# Fitting a minibinder to an acyl carrier protein

How does a small protein grip a surface where oily side chains lie right beside charged ones? Covering the hydrophobic groups is favorable, but stripping water from their charged neighbors has a cost. That is the problem posed by this site on an acyl carrier protein from Aquimarina.

The target sequence: MENLLDEIAEIIAPIAECDIADVTPDVNLPNTLGVDSLRGLEIMVMIERKFKVKLSEERLQEMTTPKRIANMITEQL

The starting binder, 74 residues long: SRRAERRERIAALLERVLEYIEGNDPDLRREIRAALASGDLGEDEYERLMRKLRRYFNPHSIFFRRDEALKAQQ

This is the structural model for those sequences.
Amino acid sequence: MENLLDEIAEIIAPIAECDIADVTPDVNLPNTLGVDSLRGLEIMVMIERKFKVKLSEERLQEMTTPKRIANMITEQL
Amino acid sequence: SRRAERRERIAALLERVLEYIEGNDPDLRREIRAALASGDLGEDEYERLMRKLRRYFNPHSIFFRRDEALKAQQ
Repeated sequence: MENLLDEIAEIIAPIAECDIADVTPDVNLPNTLGVDSLRGLEIMVMIERKFKVKLSEERLQEMTTPKRIANMITEQL
Repeated sequence: SRRAERRERIAALLERVLEYIEGNDPDLRREIRAALASGDLGEDEYERLMRKLRRYFNPHSIFFRRDEALKAQQ
């Protein structure tokens, strides 16, 4: 989990244009880091490619924190 | 390099967006395909294209809808 969270933060920080230290497991991506829906799709695509998983558009609205993203990845491994 | 990594991110995003807006806005879809074919999208061109694409992504239907729906449910 901790290594997975680190890898997720490495994807999120450049897309959200923030310091990686700000990408904590519970940070709210849209409300605190300002991730809009298009940046969120960008994150999803990079997650899918890096972890070789498929994330449905239905679940995009659940990707509000790095911890929730990590849980989604783990479910598909 | 960082520039190459950004280019790969943009290309992957644009290909996924084409699937997302399939059947809609043929002019925008053509613009996206041209950007993919060129393979060289500068920062300004990227931001301009992203600004156009944002009208197709309702925050509430992708990321932000869940937060408001959770508040209504709770």

At the outset, the binder's first helix lies against the target's Leu41, Glu42 and Val45, its third helix covers Leu38, and the following loop reaches around Ser37. All structures and verdicts on binding here are computed, and none has been checked by experiment. Each mutant is built from the best design so far, the incumbent, and compared with it.

## I32V

The I32V mutant ranks worse than the starting design. The binder's Ile32, in helix 2, makes no steady contact with the target, yet with valine the complex cannot be modelled confidently. The missing carbon may matter to the binder's own packing.

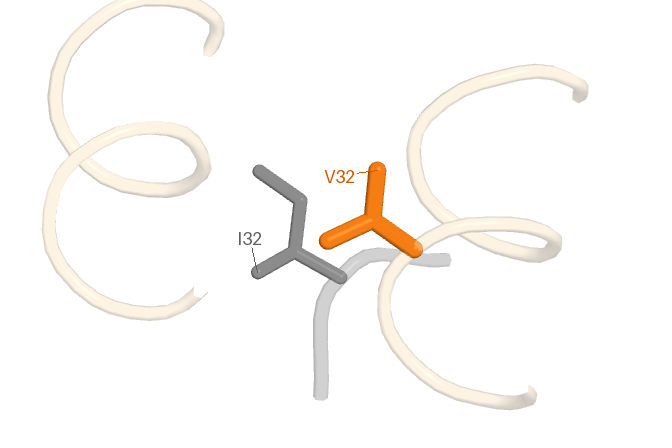
I32V, with the old side chain gray and the new one orange; target residues, blue in these close-ups, are too distant to appear. Here and below, any dashes link polar atoms that lie close in one sampled model; the discussion ignores those that don't recur across predictions.

## P59A

P59A leaves the ranking essentially unchanged, so the incumbent stays. In the binder's loop, Pro59 only grazes the target's Ser37, and alanine has no lasting contact. The binder's Met50 also leaves target Leu38 and its Ile62 leaves Leu60, at little apparent cost.

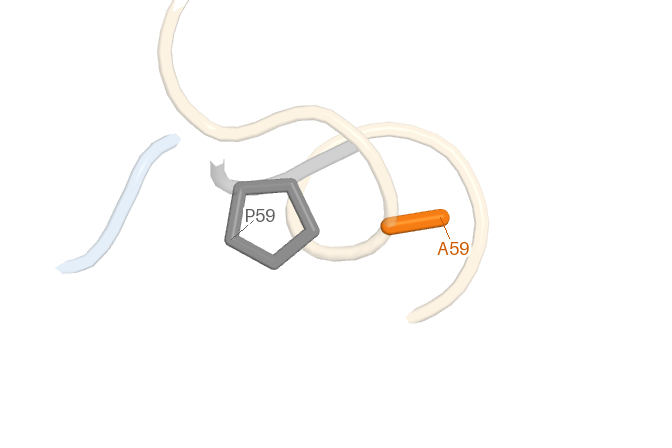
P59A, with the old binder overlaid on the new pose and no target residue in range.

## R16D

R16D is predicted to impair binding. Arg16, in binder helix 1, lays its stem on the target's Leu41 and Val45, forms salt bridges with Glu48 and Glu57, and hydrogen-bonds to the Leu55 backbone. Aspartate yields no reliable pose, plausibly because it is too short and brings negative charge to an acidic patch.

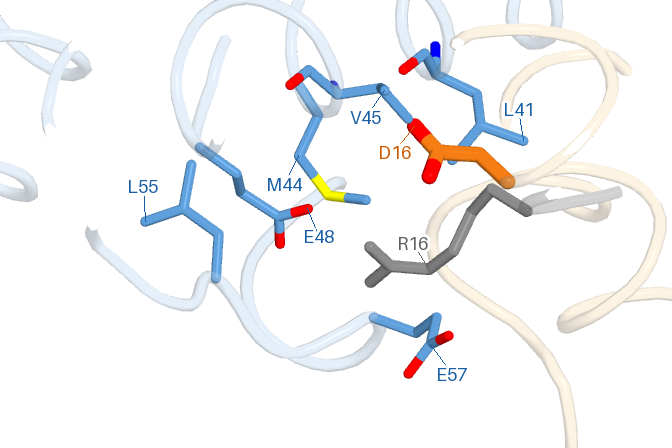
R16D, overlaid on the earlier pose, with target Leu41, Met44, Val45, Glu48, Leu55 and Glu57.

## R66Y

By the score, R66Y is inferior. The binder's loop residue Arg66 has no stable partner on the target, but tyrosine here leaves the docking uncertain. The contacts do not tell us why.

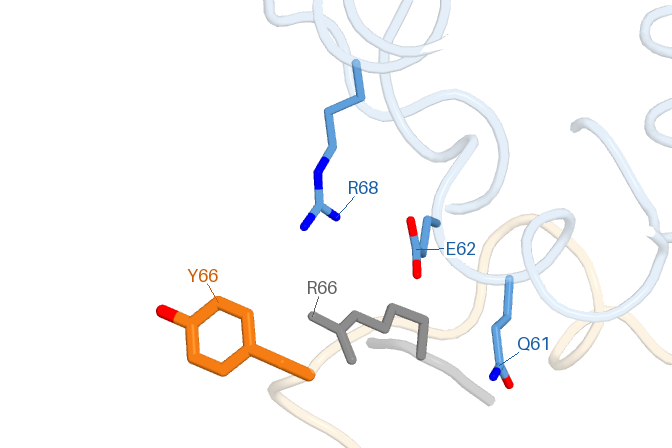
R66Y, overlaid on the earlier pose, near target Gln61, Glu62 and Arg68.

## I62P

The I62P mutant is expected to be a stronger binder and becomes the incumbent. In the binder's loop, Ile62 rests on the target's Ser37 and Leu60; proline meets Gln61 and Thr64 instead, and the pose shifts. Binder Asn58 gains a hydrogen bond to Gln61, Phe57 reaches Ser37, and Glu19 pairs with Lys54, while binder Arg54 loses both its bridge to Asp36 and its proximity to the like-charged Arg39. Proline restricts the backbone, which may hold the loop in a better-fitting shape.

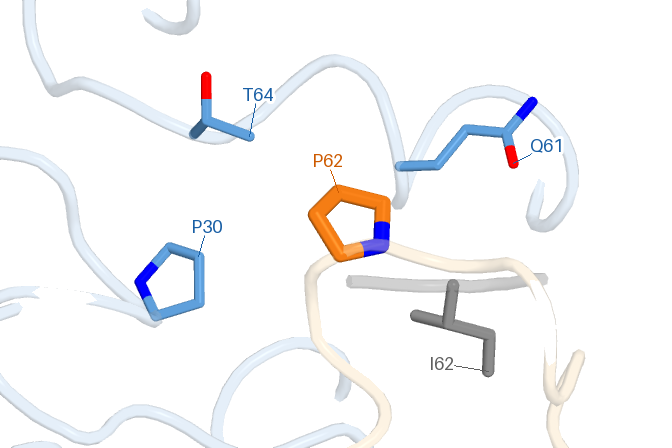
I62P, with the old binder overlaid on the new pose, beside target Pro30, Gln61 and Thr64.

## M50E

Adding M50E is predicted to improve binding greatly, and this double mutant takes over. Met50, in binder helix 3, packs against the target's Leu38. Glutamate keeps that contact and also touches Asp36, despite their shared negative charge, which by itself would suggest a penalty. The gain may come from resettling around Leu38, which the binder's Leu13 and Leu49 now reach as well.

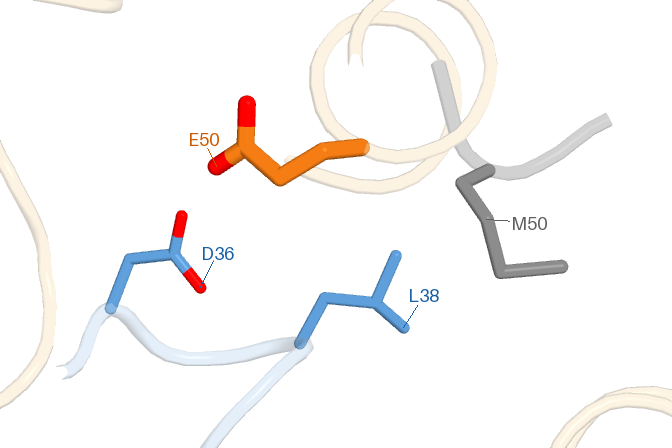
M50E beside target Asp36 and Leu38.

## R65S

R65S ranks far worse than the incumbent. From the binder's loop, Arg65 lies against the target's Gly34 and Asp36, whereas serine merely brushes Asp36. Binder Leu49 also loses Leu38. A long, positive side chain probably suits this acidic spot, although no salt bridge is seen.

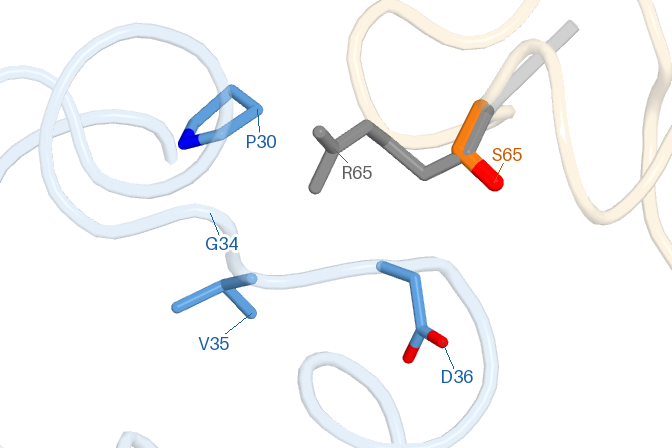
R65S with target Pro30, Gly34, Val35 and Asp36.

## I21V

The I21V mutant is expected to be a much weaker binder. Neither side chain at this helix 1 position steadily touches the target. Even so, binder Leu49 comes off the target's Leu38, and binder Phe63 loses its backbone-to-backbone hydrogen bond with Ser37. Isoleucine may be supporting the interface from within the binder.

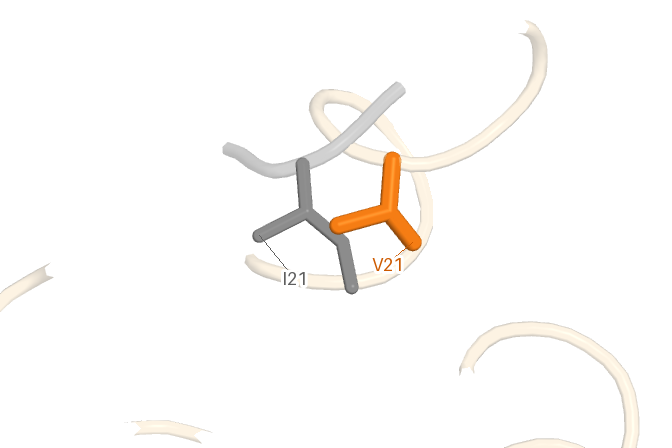
I21V, with the old binder overlaid on the new pose and no target residue nearby.

## Y20F

Y20F is superior by the score and joins I62P and M50E in the incumbent. Both rings, in binder helix 1, pack against the target's Glu57, so the contacts leave the gain unexplained. Perhaps the tyrosine hydroxyl, which makes no hydrogen bond to the target, is costly to draw out of water.

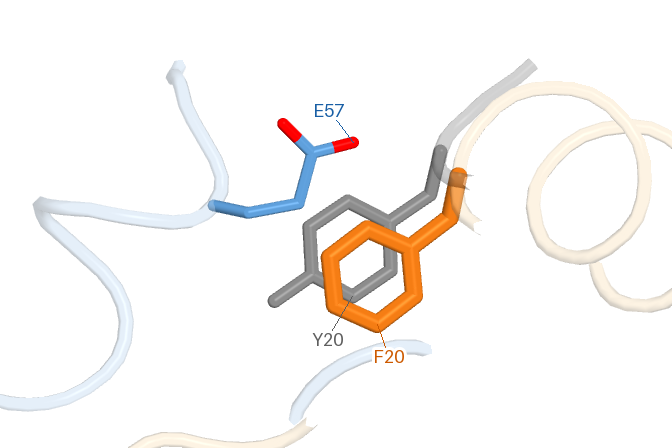
Y20F against target Glu57.

## V17Q

For V17Q, the prediction is sharply impaired binding. Val17, in binder helix 1, lightly touches the target's Leu38 and Leu41; with glutamine, no dependable pose emerges. A longer, polar side chain presumably fits poorly beside these leucines, or disturbs the binder's core.

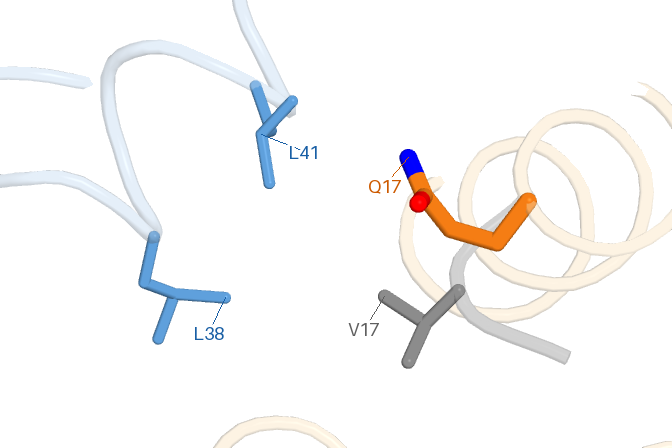
V17Q near target Leu38 and Leu41.

## F63M

F63M ranks far below the incumbent. The binder's loop residue Phe63 nestles among the target's Leu29, Pro30, Val35, Asp36, Ser37, Leu60, Gln61, Met63 and Thr64, with its backbone hydrogen-bonded to Ser37. Methionine sustains none of this, and the pose moves. Hydrophobicity alone seems insufficient without the flat, rigid ring.

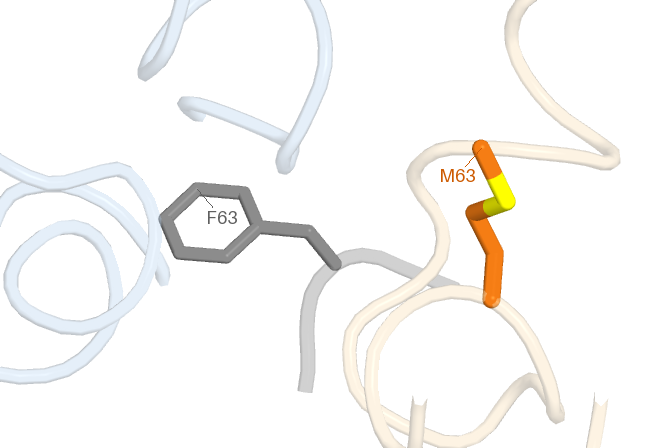
F63M, with the old binder overlaid on the new pose and no target residue close enough to draw.

## F63Q

With F63Q, we expect a far weaker binder. Glutamine holds none of phenylalanine's contacts, the pose shifts, and the binder's Glu43 loses its salt bridge to the target's Arg39. A flexible amide is probably a poor filling for a largely hydrophobic pocket.

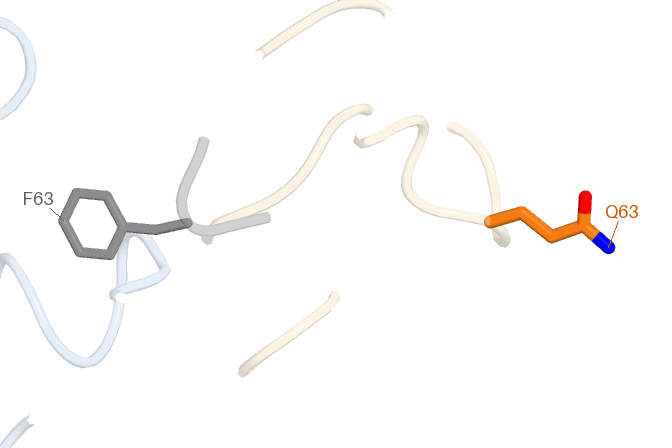
F63Q, with the old binder overlaid on the new pose and no neighboring target residues.

## N58L

The N58L mutant is markedly inferior by the score. Asn58, in the binder's loop, hydrogen-bonds to the target's Gln61. Leucine is similar in size but cannot make that bond, and finds no steady contact. The binder repositions, and new salt bridges, from its Glu50 to Arg39 and its Arg54 to Asp36, do not compensate. The amide may help locate the loop.

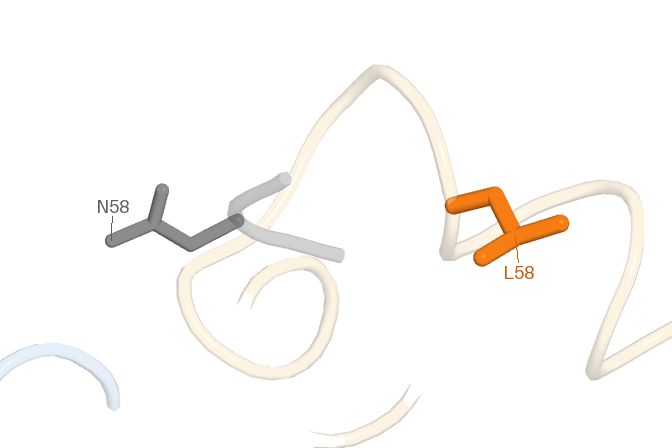
N58L, with the old binder overlaid on the new pose and no target residue in range.

## F63Y

F63Y is predicted to impair binding severely. Tyrosine stays in the pocket, even adding a contact with the target's Gly40 and a hydrogen bond to the Met63 backbone. However, it gives up Gln61, Thr64 and the backbone hydrogen bonds to Ser37. The hydroxyl may force the ring to sit differently, at the expense of that anchoring.

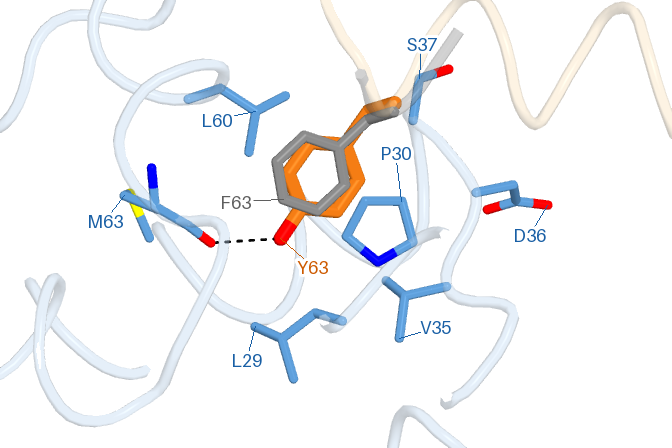
F63Y among target Leu29, Pro30, Val35, Asp36, Ser37, Leu60 and Met63.

## R65H

R65H ranks worse. The binder's Arg65 rests on the target's Asp36, a contact that histidine does not maintain, and binder Leu53 slips off Leu38. Like serine, histidine is shorter than arginine and mostly uncharged, so reach, charge or both may matter.

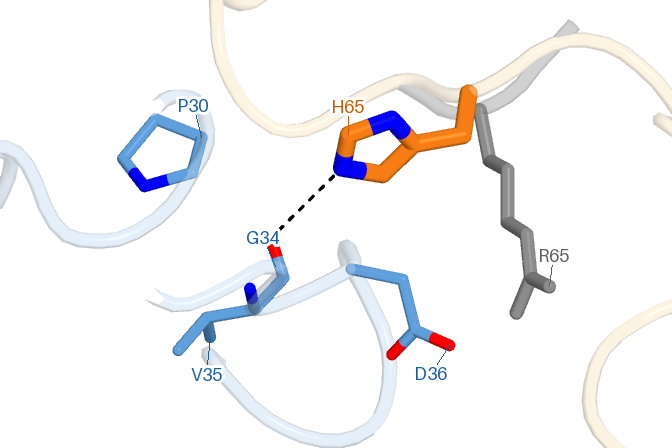
R65H with target Pro30, Gly34, Val35 and Asp36.

## F63L

By the score, F63L is greatly inferior. Leucine keeps no steady hold on the target where phenylalanine fills the pocket, and the binder's Tyr46 loses its packing on Leu38. A branched aliphatic group apparently cannot reproduce the ring's shape.

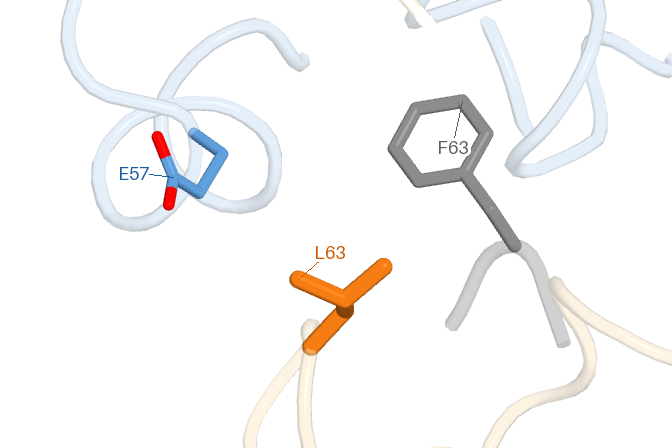
F63L, with the old binder overlaid on the new pose and target Glu57 shown.

## What this target wants from a binder

The best design carries I62P, M50E and Y20F. It ranks far better than the start, and its interface is predicted with confidence.

Its sequence: SRRAERRERIAALLERVLEFIEGNDPDLRREIRAALASGDLGEDEYERLERKLRRYFNPHSPFFRRDEALKAQQ

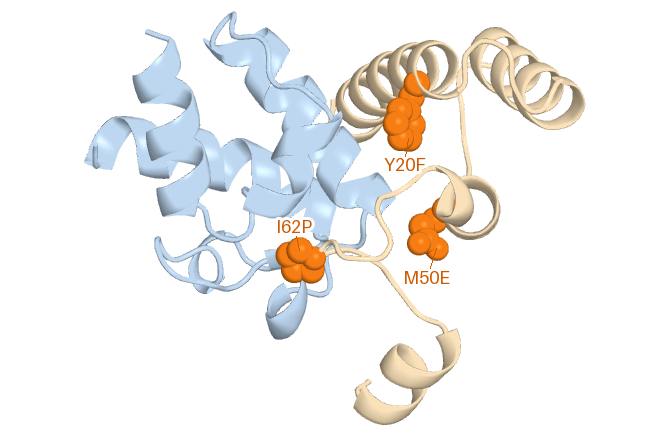
The final complex, with the target pale blue, the binder pale orange and the changed side chains as orange spheres.

In the binder's loop, the predictions favor phenylalanine at 63, filling the pocket between the target's Pro30 and Leu60 while its backbone bonds to Ser37. Methionine, glutamine, leucine and even tyrosine fall far short. Around it, they favor proline at 62, asparagine at 58 to bond with target Gln61, and arginine at 65 against Asp36.

In binder helix 1, they favor a long, positive Arg16 facing the target's Glu48 and Glu57, a small, nonpolar Val17, and phenylalanine over tyrosine at 20. Binder Arg9 and Glu15 add salt bridges to target Glu42 and Arg49, though neither position is tested. The target's Leu38 is a hydrophobic hub, surrounded by the binder's Leu13, Tyr46, Leu49, Leu53 and Phe57, with glutamate preferred to methionine at position 50.

The predictions argue against an acid at binder position 16, a polar side chain at 17, and trimming Ile21 or Ile32, which seem to matter without touching the target. They also caution us against judging a mutation by one contact: a new hydrogen bond can accompany a worse design, and neighboring like charges a better one.